# Replacements in an antibody Fv against a YcgL domain-containing protein

The target is a bacterial YcgL domain-containing protein.

Target sequence: MSYAICLNNEGYAASLEPRKLYELLPDNDTKARGMLRVVDESGEDYLYPAKMFAPLQLPENLEAALKAA

Starting Fv, with VH and VL each numbered sequentially: VH: QVHLVQSGSELKKPGASVKVSCKASGYTFTTKYRKWVRQAPGQGLEWMGWISPEGVKPAYAQGFTGRFVFSLDTSVDTAFLEISSLKTEDTGIYYCATNEYSYDGNSYYSSTFLRVWGRGTLVTVSS VL: QSVLTQPPSASGTPGQSVNISCSGSSSKMDFIDIYWYQQLPGTAPKLLIYRNKYRPSGVPDRFSGSKSDTSASLAISGLRSEDEADYYCATRDPNESALLFGGGTKLTVL

Structure prediction before any mutation:
Amino acid sequence: MSYAICLNNEGYAASLEPRKLYELLPDNDTKARGMLRVVDESGEDYLYPAKMFAPLQLPENLEAALKAA
Amino acid sequence: QVHLVQSGSELKKPGASVKVSCKASGYTFTTKYRKWVRQAPGQGLEWMGWISPEGVKPAYAQGFTGRFVFSLDTSVDTAFLEISSLKTEDTGIYYCATNEYSYDGNSYYSSTFLRVWGRGTLVTVSS
Amino acid sequence: QSVLTQPPSASGTPGQSVNISCSGSSSKMDFIDIYWYQQLPGTAPKLLIYRNKYRPSGVPDRFSGSKSDTSASLAISGLRSEDEADYYCATRDPNESALLFGGGTKLTVL
Repeated sequence: MSYAICLNNEGYAASLEPRKLYELLPDNDTKARGMLRVVDESGEDYLYPAKMFAPLQLPENLEAALKAA
Repeated sequence: QVHLVQSGSELKKPGASVKVSCKASGYTFTTKYRKWVRQAPGQGLEWMGWISPEGVKPAYAQGFTGRFVFSLDTSVDTAFLEISSLKTEDTGIYYCATNEYSYDGNSYYSSTFLRVWGRGTLVTVSS
Repeated sequence: QSVLTQPPSASGTPGQSVNISCSGSSSKMDFIDIYWYQQLPGTAPKLLIYRNKYRPSGVPDRFSGSKSDTSASLAISGLRSEDEADYYCATRDPNESALLFGGGTKLTVL
């Protein structure tokens, strides 16, 4: 599981906060090009434009700690 | 393996209050959120909103921003819906629900949108 | 507001197939995730299909979902009397932090 920081929330202010970390889910759908599947503030996933985020690669133990928080 | 157990039916008069509980049991890592859905008699499903401990602040759908209050007691994994100043049009079944993640075994991993539902709490408001 | 439109009713005979449609207002459905729920009489809704076409474990493969540019469809093959229920499509509206349910389709098995 990967994470990304939201760079801007234009058009999605109810679901995303800028400079907040969000979980990414894999998406093998052919319509996912240029998109990231993000678990947003609602705890549900949605396809967002990839340009809205900066992906991060975290060590496994940090990932586990973030899930537990 | 996650279960949501809701409190029993309520019969109330207009102007009273009711508090519905929704307790999670089993593995709760992904069940911190509680989503609420109403179904009036003979009607379809109606989204009410959600609460999570991390947000602290609940999110309410339009039409539920007044007399409806979500709360969460994380010490006992129980969410509450309180409705004040009850009206007869508040009669209906109130469901709590949450998401769960599912693996397909080949790195395919997704939230299964409102997979876990309580059985519902019937609230009847009559004069 | 956004609206998911379903026919109010559908019918079929045992052993046959039925399709239940779900369409958005005037927007393209390319990036919209559609979920399908079955509600048997007197019970809570049950998730049948997530993300347009995937089945959670325990849902038989005679239930299938698909989506085009303009609509989504739930297909039920090998229709059985116990499939008589209300069926709802649903989607996220992240602009409102809301979930949107369709109006529901009552399926009768004749």

All structures and outcomes here are computed predictions, and none has been tested by experiment.

1. How does VH Y108F + VL N95D affect the bound state of the starting design, the first template? It is predicted to be about as stable. VH Y108 has no lasting contact, and F108 only brushes target M1. VL N95 skims target G11, Y12 and A14, whereas D95 rests against Y12. These small changes at the rim are not kept.

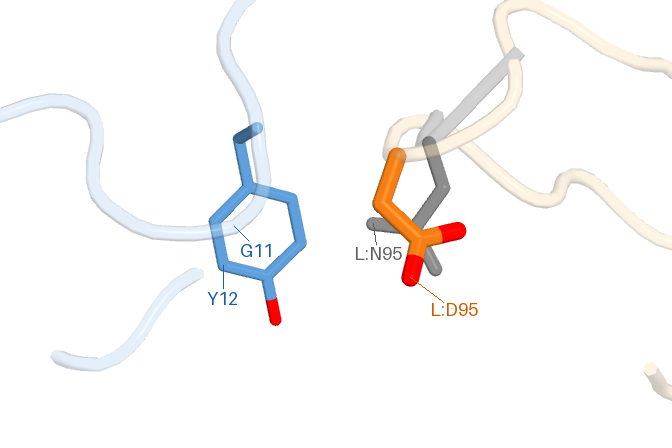
VL N95D near target G11 and Y12, with the old side chain gray, the new one orange and target residues blue. Each close-up shows one of several predicted models, with close polar atoms joined by dashes; the description keeps to bonds found in a majority of the models.

2. Does VH Y108R + VH S110T make the binder stick better? No, predicted binding stays roughly where it was. VH R108 just reaches target P26, while T110 gives up the serine's faint contact with target L25. The arginine finds no acidic partner, and the template stands.

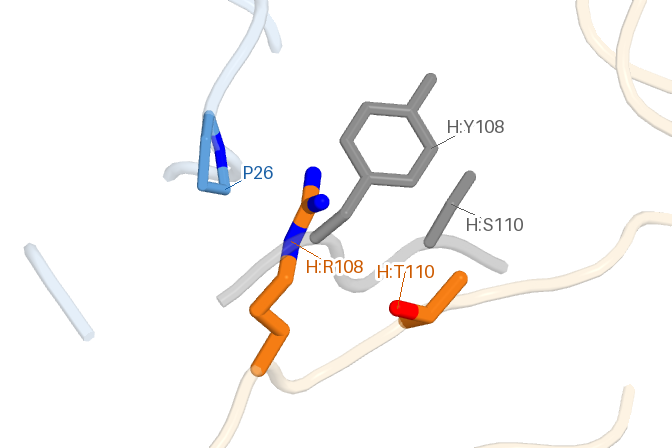
VH Y108R + VH S110T near target P26, with the old binder laid onto the new pose.

3. Does VH F29I + VH Y33L retain, exceed or fall short of the template's binding? It is predicted to fall short, and no reliable pose emerges. In the template, VH Y33 lies against target E41, S42 and G43 and hydrogen-bonds to the E41 backbone. Leucine has neither ring nor hydroxyl, a plausible cause, although VH F29 could matter for loop shape without contacting the target.

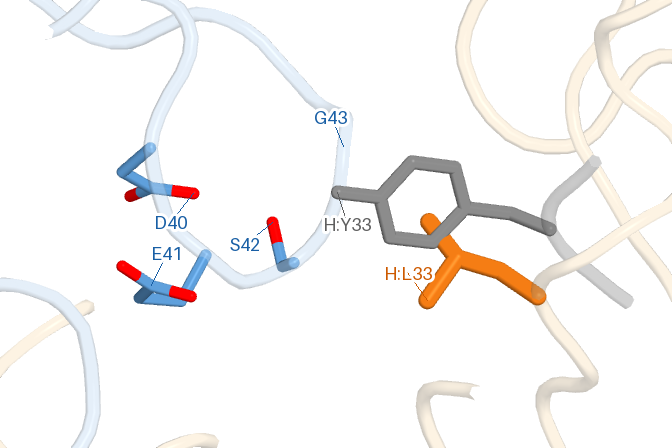
VH Y33L beside target D40, E41, S42 and G43.

4. Does VH Y33W + VL N52D + VL R92Y hold the target as well as before? Yes, and it is predicted to hold better. VH W33 preserves the tyrosine's contacts with a larger ring. VL D52 forms a salt bridge to target K31, where asparagine had no partner. VL Y92 exchanges arginine's salt bridge to target D40 for a hydrogen bond and adds packing against D40 and S42, while still bonding to S15 and S42 and leaning on E44 and Y46. Elsewhere, VH E54 pairs with target K20 but nears target E41. The credit cannot be divided, and all three replacements enter the template.

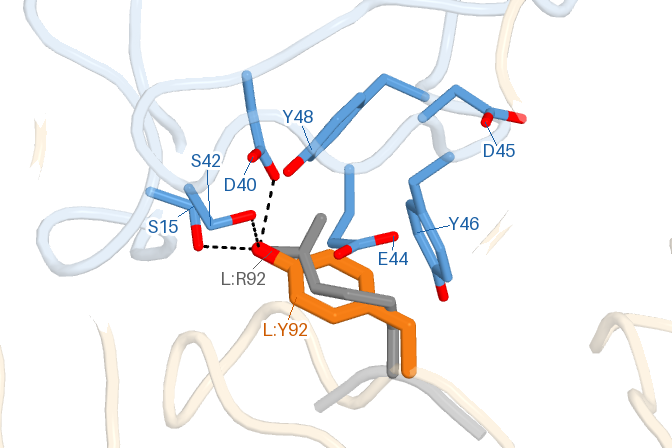
VL R92Y among target S15, D40, S42, E44, D45, Y46 and Y48.

5. What does VH S110W + VL P94Y do to the bound state? It is predicted to be strongly destabilised, with no dependable pose. VL P94 nestles against target Y12, Y46 and Y48, and its backbone bonds to target S15. Tyrosine may be too large there, or may reshape a loop that proline stiffens. VH S110 has no regular contact in this template, but tryptophan's bulk could also interfere.

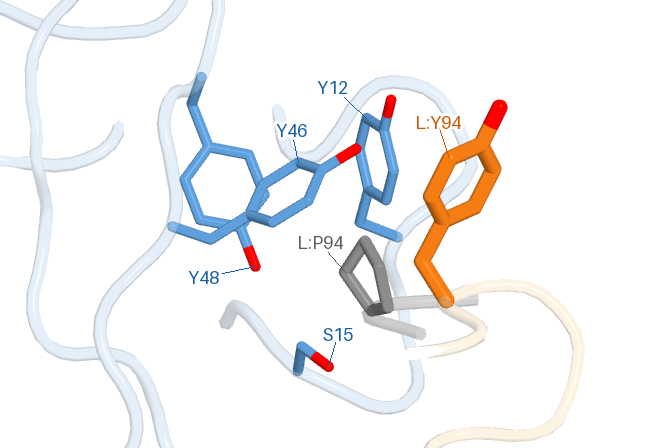
VL P94Y near target Y12, S15, Y46 and Y48, with the mutant laid onto the template's pose.

6. Does VH W50K + VL Y92K + VL N95Y improve binding? No, predicted binding is far worse. VH K50 pairs with target E44 in place of tryptophan's packing on E41 and S42. VL K92 pairs with target D45, but sits near the like charge of R37 and loses the bonds to S15, D40 and S42. VL Y95 extends its position's packing from target Y12 to G11. The pose shifts, and VH W33 loses target E41. New salt bridges seem to be poor compensation for well-fitted rings.

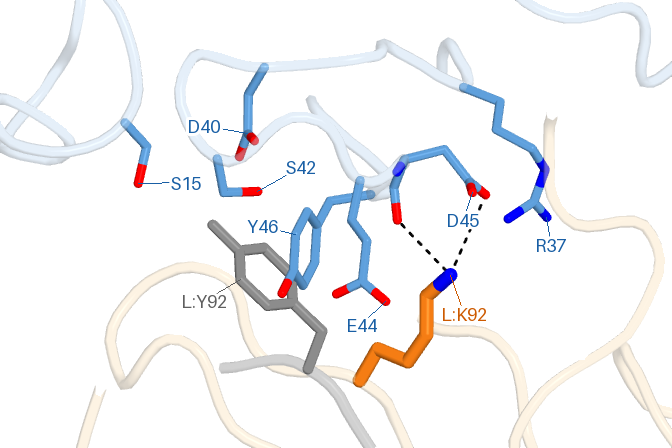
VL Y92K among target S15, R37, D40, S42, E44, D45 and Y46.

7. Does VH Y109N + VL E96I match, exceed or fall short of the template? Its predicted binding exceeds the template's, and both replacements are kept. VH Y109 has no persistent contact at this stage, and N109 only grazes target P26. VL position 96 skims target A14 before and after. Some contacts elsewhere disappear, including VH F113 against target E44, so the contacts do not explain the gain.

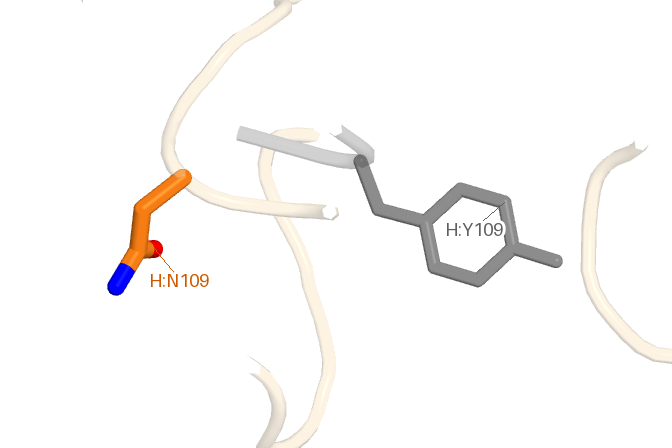
VH Y109N, with the old binder laid onto the new pose.

8. Does VH E54N + VL N95I hold on as well as before? Yes, and better in the prediction, so this mutant becomes the template. VH N54 gives up a salt bridge to target K20 but removes a negative charge near target E41. VL I95 meets target Y12 as asparagine did, with a nonpolar surface that may suit the ring better. Hydrogen bonds also appear from VH N109 and S110 to the target backbone at N28 and P26, and from VL S97 to target S15. Either replacement could be responsible.

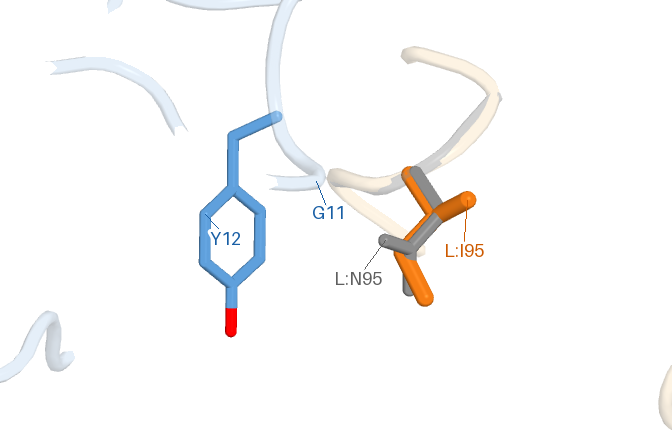
VL N95I beside target G11 and Y12.

9. How does VH N99M + VL M29I affect the bound state? Its predicted stability is about the same. VH M99 trades a hydrogen bond to target E44 for packing on G43, and VL position 29 stays out of contact. The hydrogen bond appears replaceable, but the template is unchanged.

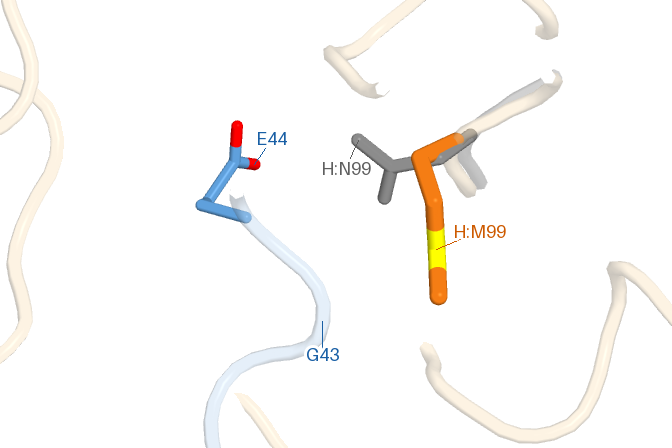
VH N99M beside target G43 and E44.

10. Does VH T31V + VH S52K tighten binding? No, predicted binding hardly moves. VH position 31 engages nothing in either form. VH S52 only brushes target E41, whereas K52 forms a salt bridge to it and bonds to its backbone. However, the lysine approaches target K20, and VH Y108 and N109 lose their bonds to the target backbone, which may cancel the benefit.

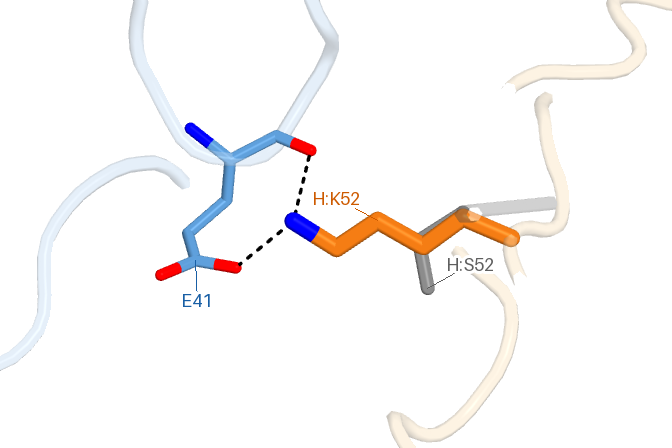
VH S52K beside target E41.

11. Does VH W33T + VH W50A retain, exceed or fall short of the template's binding? It is predicted to fall far short. Both tryptophans cover target E41 and S42, and VH W33 also bonds to their backbone. Neither small replacement keeps a stable contact, the pose moves, and VH K35 loses its bond to target S42. The rings probably anchor this turn, though their separate shares are unknown.

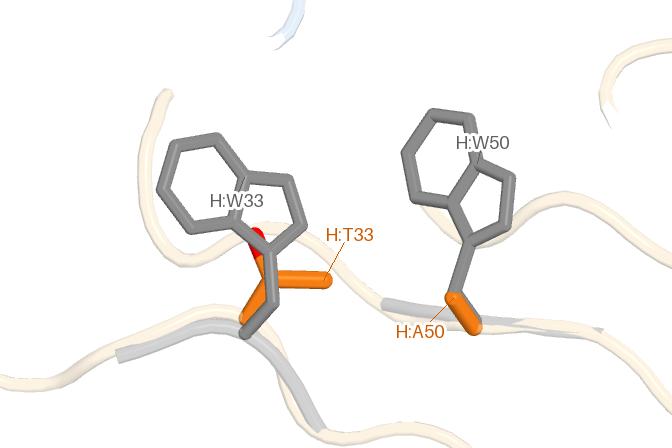
VH W33T + VH W50A, with the old binder laid onto the new pose.

12. Does VH N99R + VH Y108G + VL D33S hold the target as well as before? Yes, about as well by prediction. VH R99 bonds to the backbone of target G43 instead of to E44. VH G108 loses backbone bonds to target D27 and N28, and VL S33 loses salt bridges to target K31 and R37 while removing a like charge near D45. New contacts from VH S107 and N109 along target D27 to D29 may compensate. The template stays.

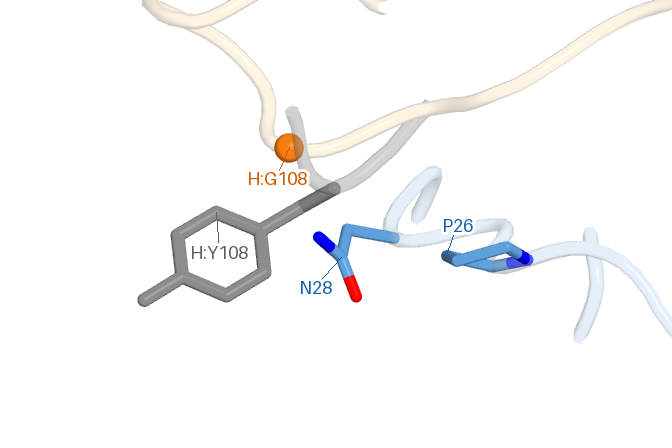
VH Y108G near target P26 and N28.

13. What does VH S102T + VL L99M do to the bound state? It is predicted to be essentially as stable. VH position 102 remains without a partner, and VL M99 gains only a glancing contact with target E44. VH Y108 and N109 lose their bonds to the target backbone at no evident cost.

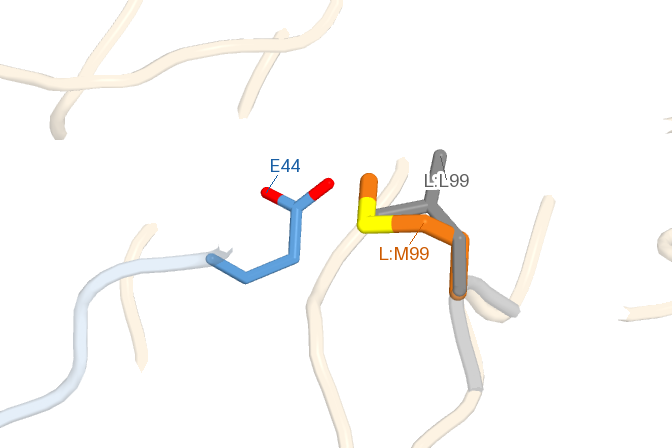
VL L99M near target E44.

14. Does VH S52K + VH S110N make the binder stick better? No, predicted binding is much the same. VH K52 again pairs with target E41 while lying near K20. VH N110 loses the serine's backbone bond to target P26 and only skims L25 and P26. As in mutant 10, the added salt bridge comes with no net gain.

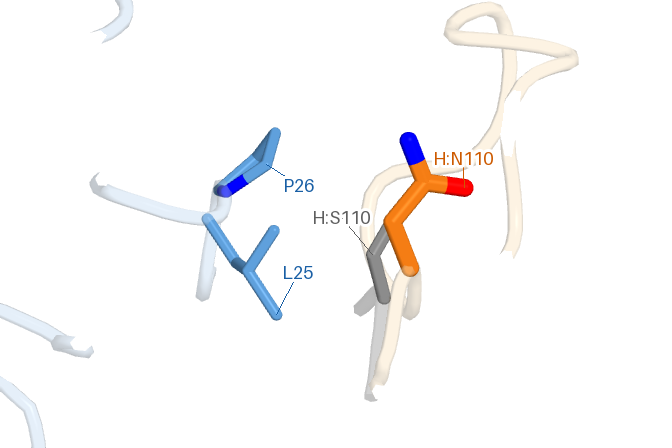
VH S110N near target L25 and P26.

15. Does VH S110E + VL S97Q match, exceed or fall short of the template? Its predicted binding falls far short. VH E110 loses the bond to target P26, but so did the tolerated N110, so a negative charge near this acidic surface is a likelier problem. VL Q97 still rests on target A14 but bonds to its backbone instead of to S15, and may be too long for the site. VH W33 and Y101 also lose packing on target E41 and E23, respectively. Neither replacement can be singled out.

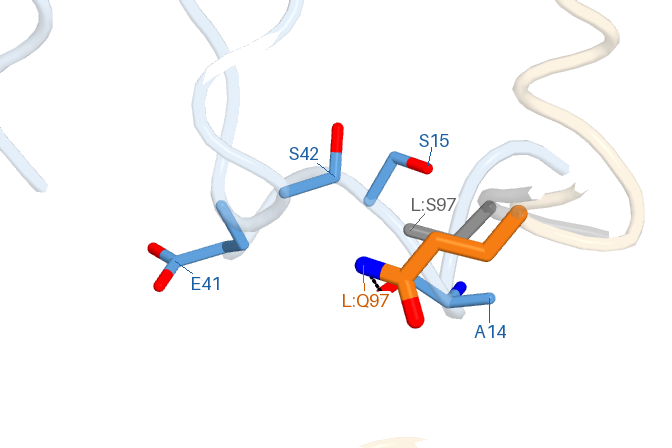
VL S97Q with target A14, S15, E41 and S42.

16. Does VH Y108H + VL Y35L hold on as well as before? Yes, it is expected to hold about equally. VH H108 exchanges backbone bonds to target D27 and N28 for light contact with P26 and N28, while VH S107 picks up a bond to N28. VL L35 drops only a marginal contact with target D45. Neither tyrosine appears essential.

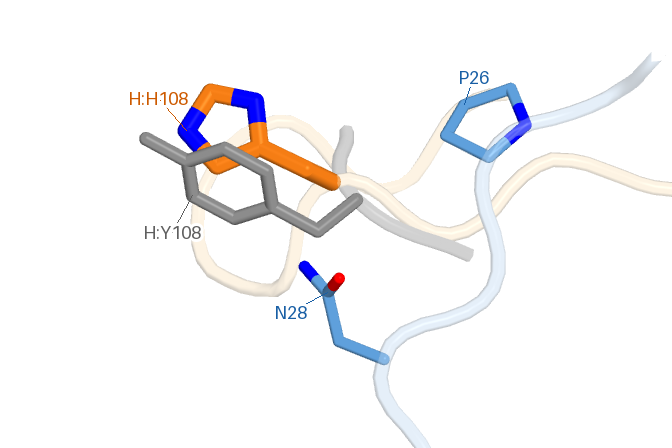
VH Y108H near target P26 and N28.

17. How does VH Y108A + VL Y35R affect the bound state? Its predicted stability is about unchanged. VH A108 keeps the backbone bonds to target D27 and N28, which evidently need no ring. VL R35 replaces a faint contact with target D45 by a salt bridge to E44, yet the mutant gains nothing overall and is not kept.

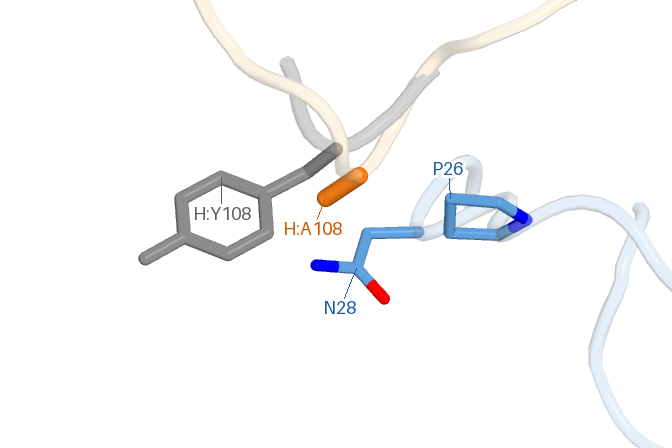
VH Y108A near target P26 and N28.

The best design is mutant 8, which is predicted to bind far better than the start, with a confidently modelled interface. It carries VH Y33W + VH E54N + VH Y109N + VL N52D + VL R92Y + VL N95I + VL E96I.

Final sequence: VH: QVHLVQSGSELKKPGASVKVSCKASGYTFTTKWRKWVRQAPGQGLEWMGWISPNGVKPAYAQGFTGRFVFSLDTSVDTAFLEISSLKTEDTGIYYCATNEYSYDGNSYNSSTFLRVWGRGTLVTVSS VL: QSVLTQPPSASGTPGQSVNISCSGSSSKMDFIDIYWYQQLPGTAPKLLIYRDKYRPSGVPDRFSGSKSDTSASLAISGLRSEDEADYYCATYDPIISALLFGGGTKLTVL

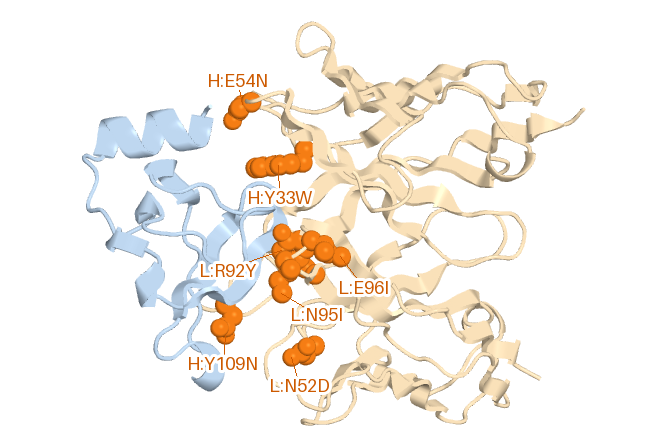
The whole final complex, with the target pale blue, the binder pale orange and side chains that differ from the start as orange spheres.

The predictions favor aromatic side chains around the target's turn from D40 to E44: tryptophan at VH 33 and VH 50, and tyrosine at VL 92. The rings at VH 33 and VL 92 combine packing with hydrogen bonding, while VH K35 supplies a countercharge for target E44. Next to them, the favored arrangement has compact VL P94 against target Y12, Y46 and Y48, and small, polar VL S97 at target A14 and S15. An acid at VL 52 facing target K31, asparagines at VH 54 and 109, and isoleucines at VL 95 and 96 all accompany predicted gains, though none is tested alone.

VH 108 tolerates many side chains, and VH 52, VH 99 and VL 35 also accept change without benefit. The predictions argue against small, aliphatic or lysine replacements for the central rings, extra bulk at VL 94 or 97, and tryptophan or glutamate at VH 110, each seen only in combination. Although the target surface is acidic, they favor preserving the close fit around its turn over adding positive charges.